Client: The target is the PanD regulatory factor: MKLTIEQLFRFTPQDLIDLAKIWPNTDIAALNVRLSGSYAVFAARFNDRLLGAVQVIIDNEWNEGRLVAPMVRQVTRRRGVGLYLFTEAQRLLPEINHWWLGNNQPFEDVVVMAQFMAACGFCQEPDGWHKRR

The starting minibinder is: SREELAQELLDIIRSAGMDPEEVDFQLEDFRNGDITDEEFRDILEFVRYWAEQGDVAAIREFLEELEANR

Here is the predicted structure of the unmutated complex.
């Protein structure tokens, strides 16, 4: 398969380079150390390169997953990589029954963001986008 | 410049032993504004990486995916 979504438990040297492009204002080495049962990273991989990623803060007490900084490389923004990232994260963390994304995200177009989040099954609320099972 | 970026892609493609016509769609879309400068820089970065690896198949797979979503 050309494109796969995977949870990263540790960053390879190439992953560090790719993630620095995806999140240029994030200390990627520090993020690598933070990976745990309560802090996950899911990424889209194509022939060794990462094309997009999202962070997930997991609250095991409430079975809640908070999506943080979903980003794709500009070349992939038209290809549904973000939808695939969310869908696969949900499949790989089946015990989470409440997913949410806060309002302060770097989307360029509110209409495009709303269409994308609705396509992922999220509903807009005052504090962000929520999906509950 | 955009002409310099376009020439970089052609140079990489030639260095990989590929036909320059294999990137005609990407170049056309870039020159007419359908592909932004930022998107085109991503294309260059990925194609250069695979070209340095000698992985022509990865380049072709990537170009096919881009063309499929035009």
């Amino acid at each position: 398969m050309k494109l796969t979504i995977e949870q990263l438990f540790r960053f390879t040297p190439q992953d560090l380079i790719d993630l620095a492009k995806i999140w240029p204002n994030t200390d990627i080495a520090a993020l690598n150390v933070r990976l745990s049962g309560s802090y996950a990273v899911f990424a889209a991989r194509f022939n060794d390169r990462l094309l997009g990623a999202v962070q997930v803060i997991i609250d095991n007490e409430w079975n809640e997953g908070r999506l943080v900084a979903p980003m794709v490389r500009q070349v992939t923004r038209r290809r549904g990589v973000g939808l695939y990232l969310f869908t696969e994260a949900q499949r790989l963390l089946p015990e989470i029954n409440h997913w949410w994304l806060g309002n302060n995200q770097p989307f360029e177009d509110v209409v495009v963001m709303a269409q994308f989040m609705a396509a992922c099954g999220f509903c807009q609320e005052p504090d962000g986008w929520h999906k509950r099972r | 410049s955009r002409e310099e970026l376009a020439q970089e892609l052609l140079d990489i493609i030639r260095s990989a032993g590929m036909d320059p016509e294999e990137v005609d769609f990407q170049l056309e879309d870039f020159r007419n504004g359908d592909i932004t400068d930022e998107e085109f820089r991503d294309i260059l970065e990925f194609v250069r990486y695979w070209a340095e690896q000698g992985d022509v198949a990865a380049i072709r797979e990537f170009l096919e995916e881009l063309e499929a979503n035009r």

Consultant: Every structure and outcome here comes from prediction, not from measurement.

Client: Will F to E at position 46 let the binder engage the target more strongly?

Consultant: No, far less strongly, by prediction. In the starting design, our reference, binder F46 on helix 3 rests against target R49, L51, R73 and V75. The mutant has no reliable pose, perhaps because a charge cannot replace that nonpolar packing.

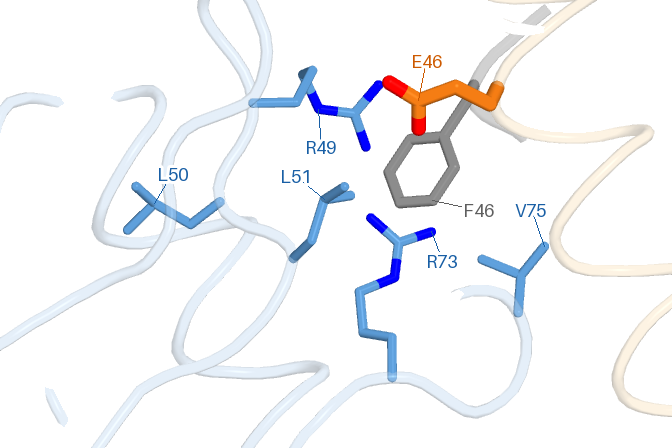
F to E at binder position 46, with the old side chain gray, the new one orange, and target R49, L51, R73 and V75 blue. Throughout, dashed lines are the polar contacts of just the one model drawn; the discussion ignores those that don't recur across predictions.

Client: Would Y to F at position 49 make a stronger or a weaker candidate?

Consultant: Weaker, the prediction suggests. Binder Y49, on helix 3, touches target Q14 and R49 and hydrogen-bonds to D48. Phenylalanine touches all three but lacks the hydroxyl, so the missing bond is the likely cost.

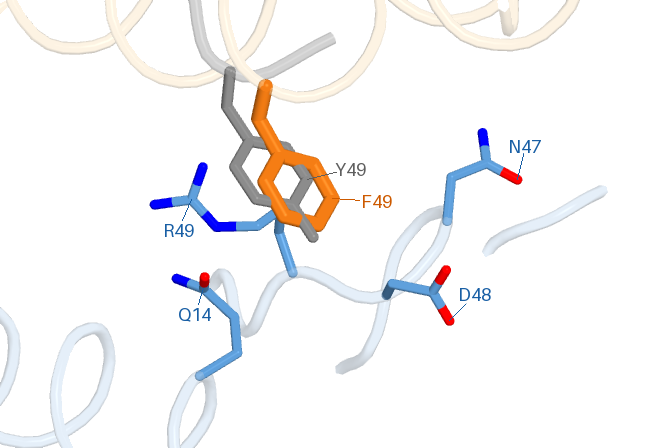
Y to F at binder position 49, with target Q14, D48 and R49.

Client: In the model, does D to W at position 42 tighten or loosen the complex?

Consultant: It loosens the modelled complex greatly. Binder D42, on helix 3, forms a salt bridge with target R73 and hydrogen-bonds to the backbone of Q74 and V75. Bulky tryptophan probably cannot reproduce those bonds, and the mutant finds no convincing placement.

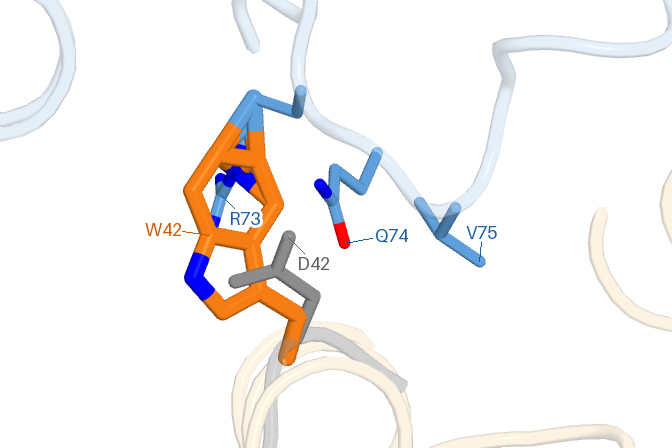
D to W at binder position 42, with target R73, Q74 and V75.

Client: Would Y to Q at position 49 tighten or loosen the grip?

Consultant: Neither, likely: the predicted grip is similar, and the reference stays. Glutamine still lies against target R49 and trades the hydrogen bond to D48 for one to Q14, which may compensate.

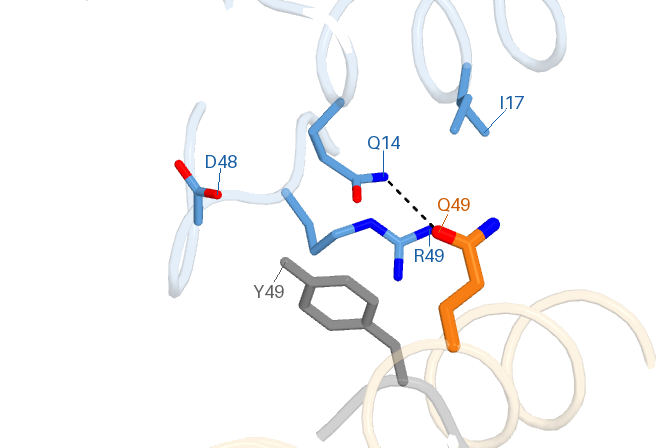
Y to Q at binder position 49, with target Q14, D48 and R49.

Client: So if I introduce F to W at position 46, does binding go down?

Consultant: Yes, predicted binding drops sharply, with no dependable pose. Tryptophan is also aromatic, but it may be too large for the space phenylalanine fills among target R49, L51, R73 and V75.

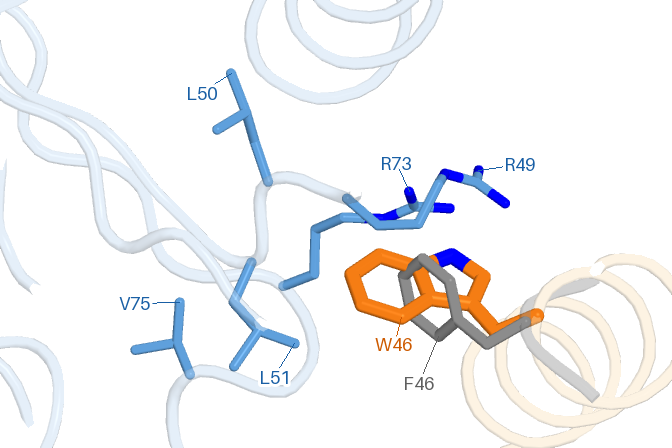
F to W at binder position 46, with target R49, L51, R73 and V75.

Client: Will Y to V at position 49 let the binder engage more strongly?

Consultant: No, less strongly in the model. Valine keeps the contact with target R49 but loses Q14 and D48. Together with phenylalanine and glutamine, it suggests that a hydrogen bond matters more here than a ring.

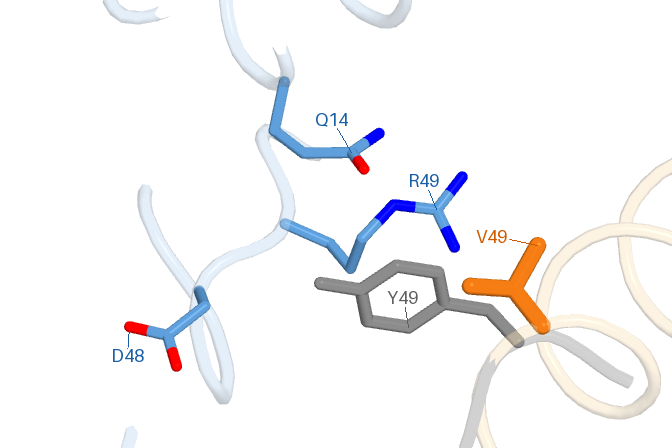
Y to V at binder position 49, with target Q14, D48 and R49.

Client: Would D to E at position 42 make a stronger or a weaker candidate?

Consultant: Much stronger, by prediction, and this mutant becomes the reference. Glutamate keeps the salt bridge and backbone bonds while adding packing against target R73 and Q74, so its extra reach may fit that loop better. Elsewhere, binder W50 moves its hydrogen bond from the target's N47 backbone to D48.

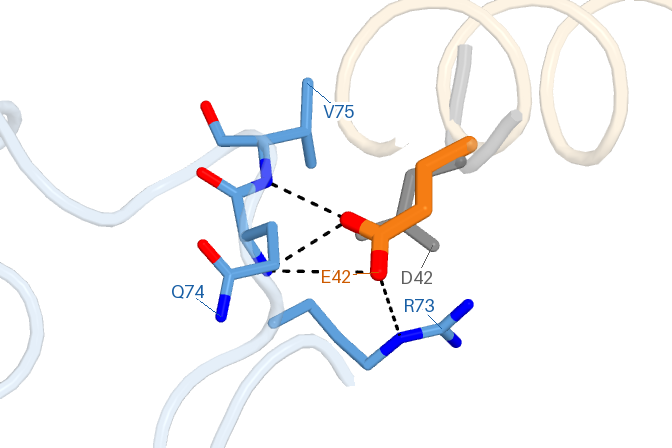
D to E at binder position 42, with target R73, Q74 and V75.

Client: In the model, does E to A at position 39 tighten or loosen the complex?

Consultant: It loosens the modelled complex. In this reference, binder E39 on helix 3 touches target Q74 and forms a salt bridge with R77. Alanine keeps only Q74, and the lost charge pair probably explains the decline.

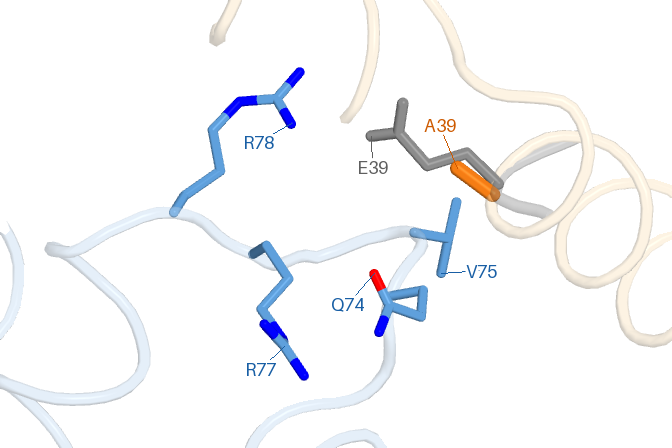
E to A at binder position 39, with target Q74 and R77.

Client: Would E to F at position 65 tighten or loosen the grip?

Consultant: Tighten it, the model predicts, so the reference now carries E42 and F65. On helix 4, the glutamate touches only target F46. Phenylalanine meets both target F46 and R79, and a ring plausibly suits that aromatic neighbour better. Binder E39 also shifts from target R77 to V75.

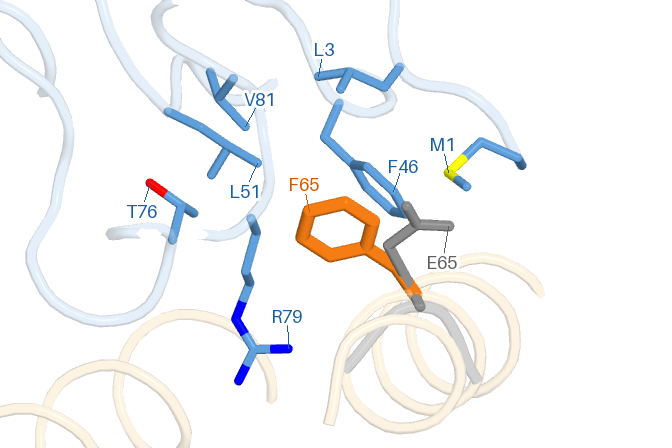
E to F at binder position 65, with target L3, F46, T76 and R79.

Client: So if I introduce E to Q at position 42, does binding go down?

Consultant: No, predicted binding holds steady, and E42 stays. Glutamine loses the salt bridge to target R73 but keeps the packing and the bonds to the Q74 and V75 backbone. Length and hydrogen bonding seem to matter more than charge.

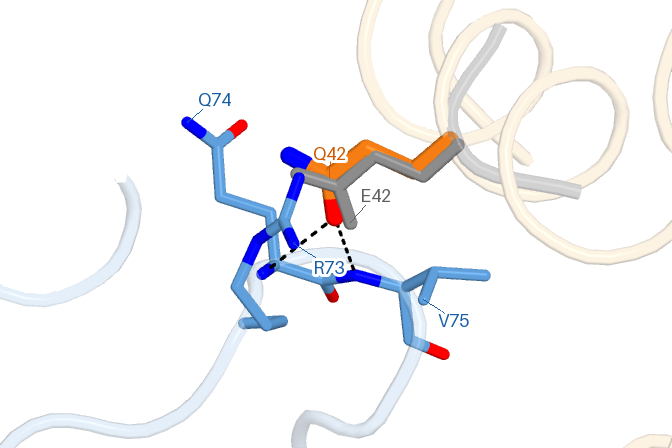
E to Q at binder position 42, with target R73, Q74 and V75.

Client: Will I to A at position 43 let the binder engage more strongly?

Consultant: No, about as strongly, by prediction. Binder I43, on helix 3, leans on target V75, which alanine hardly reaches. Binder F62 picks up contact with V75, possibly offsetting the loss.

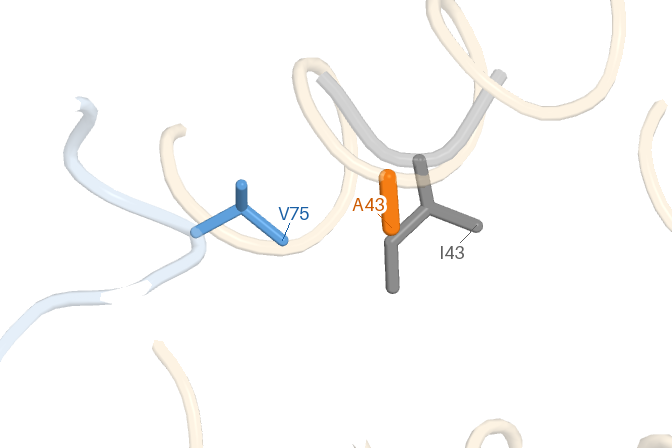
I to A at binder position 43, with target V75.

Client: Would F to Y at position 65 make a stronger or a weaker candidate?

Consultant: Neither; it seems equivalent in the model, so F65 stays. Tyrosine keeps target F46 and R79, reaches L3 and hydrogen-bonds to T76. The contacts do not explain why these additions bring no gain.

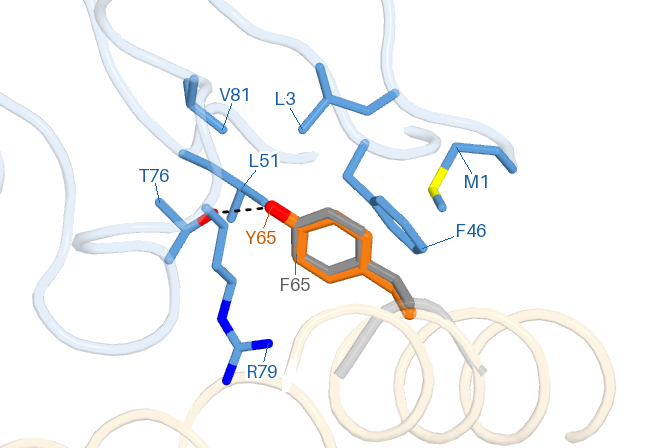
F to Y at binder position 65, with target L3, F46, T76 and R79.

Client: With F65 in place, does E to A at position 39 tighten or loosen the modelled complex?

Consultant: Neither; its predicted strength is about the same. Binder E39 now touches target Q74 and V75, and alanine keeps Q74. There is no R77 salt bridge to lose, which may be why the same mutation is tolerated this time.

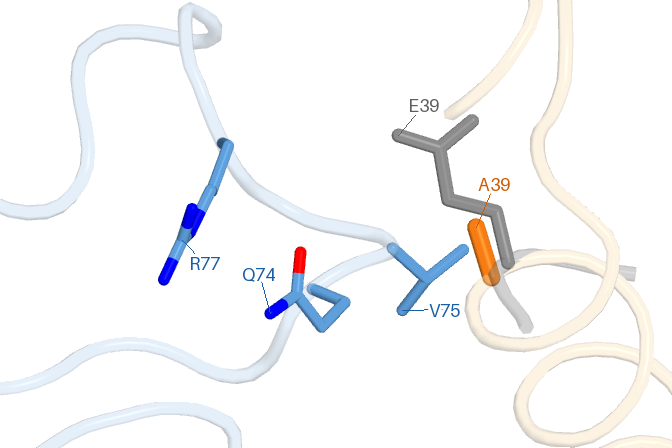
E to A at binder position 39, with target Q74, V75 and R77.

Client: Would E to R at position 61 tighten or loosen the grip?

Consultant: Neither, going by the prediction. At this helix 4 position, both side chains lie against target K2 and F46. Arginine gives up the hydrogen bond to target N47, so that bond and the negative charge look dispensable.

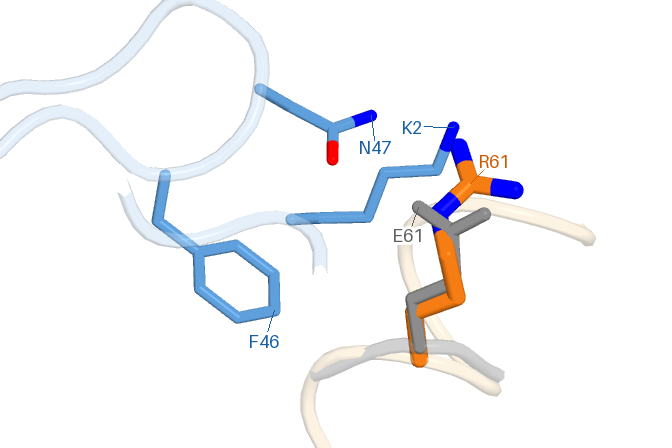
E to R at binder position 61, with target K2, F46 and N47.

Client: So if I introduce L to P at position 66, does binding go down?

Consultant: Yes, predicted binding falls steeply. Binder L66 touches target V75, and its backbone hydrogen-bonds to R79. Proline only grazes R79, while binder F65 loses target F46 and binder N69 loses its backbone bond to R79. Proline probably distorts helix 4.

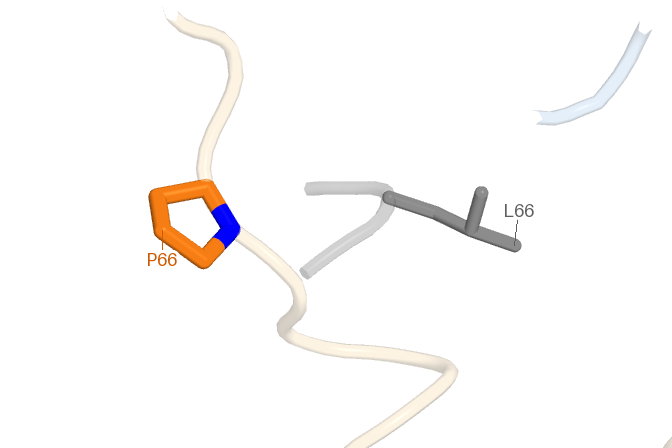
L to P at binder position 66, with the old binder laid onto the new pose and no target residue near enough to draw.

Client: Will N to D at position 69 let the binder engage more strongly?

Consultant: No, about as strongly in the model. This helix 4 residue stays against target R79, exchanging a backbone hydrogen bond for a salt bridge, apparently an even trade.

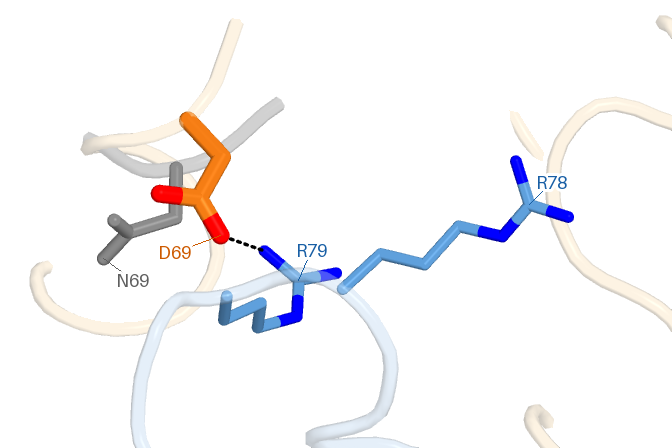
N to D at binder position 69, with target R78 and R79.

Client: Would F to I at position 62 make a stronger or a weaker candidate?

Consultant: Far weaker, the prediction suggests. Both side chains reach target F46 from helix 4, so that contact alone does not explain it. However, binder W50 loses target F46 and binder E45 loses its salt bridge to target K21, hinting that the ring supports the wider interface.

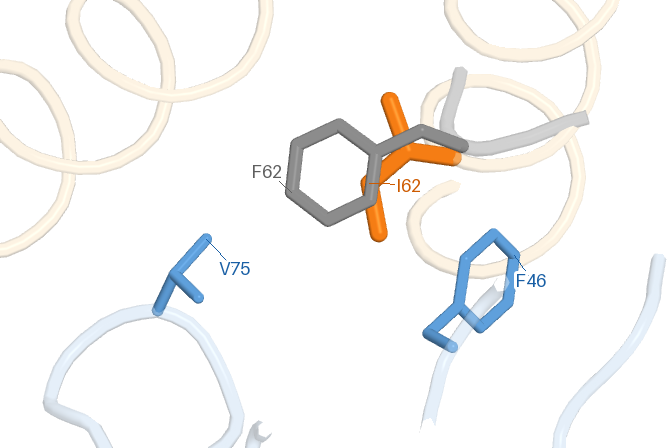
F to I at binder position 62, with target F46 and V75.

Client: In the model, does L to W at position 66 tighten or loosen the complex?

Consultant: Neither; the modelled complex is about as tight. Tryptophan keeps target V75, though binder E42 and I43 lose it. The backbone bonds from positions 66 and 69 to target R79 also vanish, suggesting that proline's cost lies in helix shape rather than those bonds.

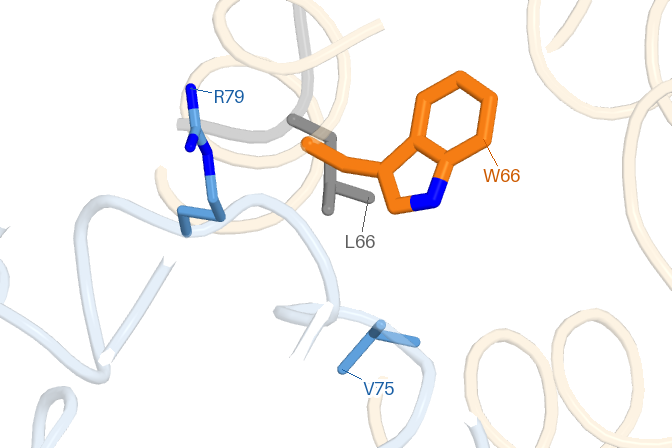
L to W at binder position 66, with target V75 and R79.

Client: Would E to L at position 45 tighten or loosen the grip?

Consultant: Loosen it greatly, by prediction. Although near the like-charged target D18, binder E45 on helix 3 forms salt bridges with target K21, R49 and R73. Leucine merely brushes the two arginines, presumably leaving that positive cluster short of a partner.

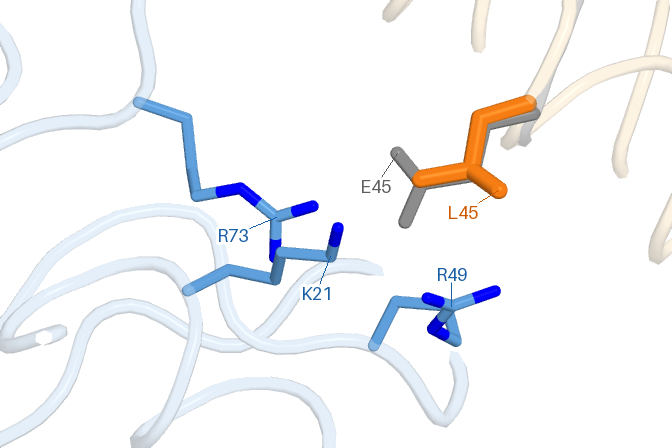
E to L at binder position 45, with target K21, R49 and R73.

Client: Which design ranks best overall?

Consultant: The one combining D to E at position 42 with E to F at position 65, predicted to bind far better than the start: SREELAQELLDIIRSAGMDPEEVDFQLEDFRNGDITDEEFREILEFVRYWAEQGDVAAIREFLEFLEANR

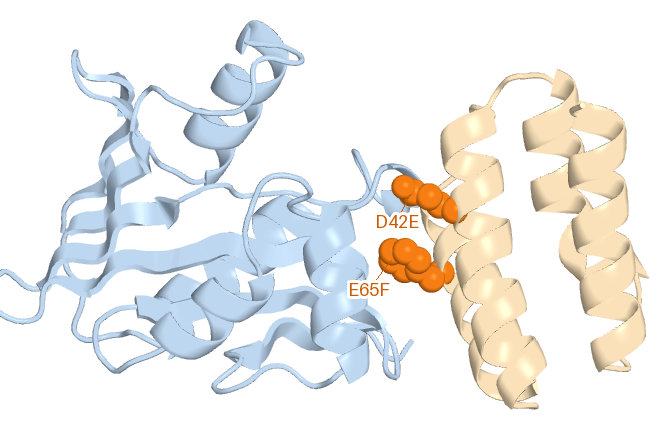
The final complex, with the target pale blue, the binder pale orange and the side chains that differ from the start as orange spheres.

Client: What does this target want from a binder?

Consultant: On binder helix 3, the predictions favor glutamate or glutamine at 42 to bond with the target's Q74 and V75 backbone, and glutamate at 45 facing target K21, R49 and R73. They also favor phenylalanine at 46 against target R49, L51 and R73, and a hydrogen-bonding tyrosine or glutamine at 49. On helix 4, they favor phenylalanine at 62 and phenylalanine or tyrosine at 65, both against target F46.

Binder positions 43, 61 and 69 tolerate the mutations tried, as does 39 when it is not paired with target R77, and 66 accepts leucine or tryptophan. The predictions argue against tryptophan at 42 or 46, glutamate at 46, leucine at 45, phenylalanine or valine at 49, isoleucine at 62 and proline at 66.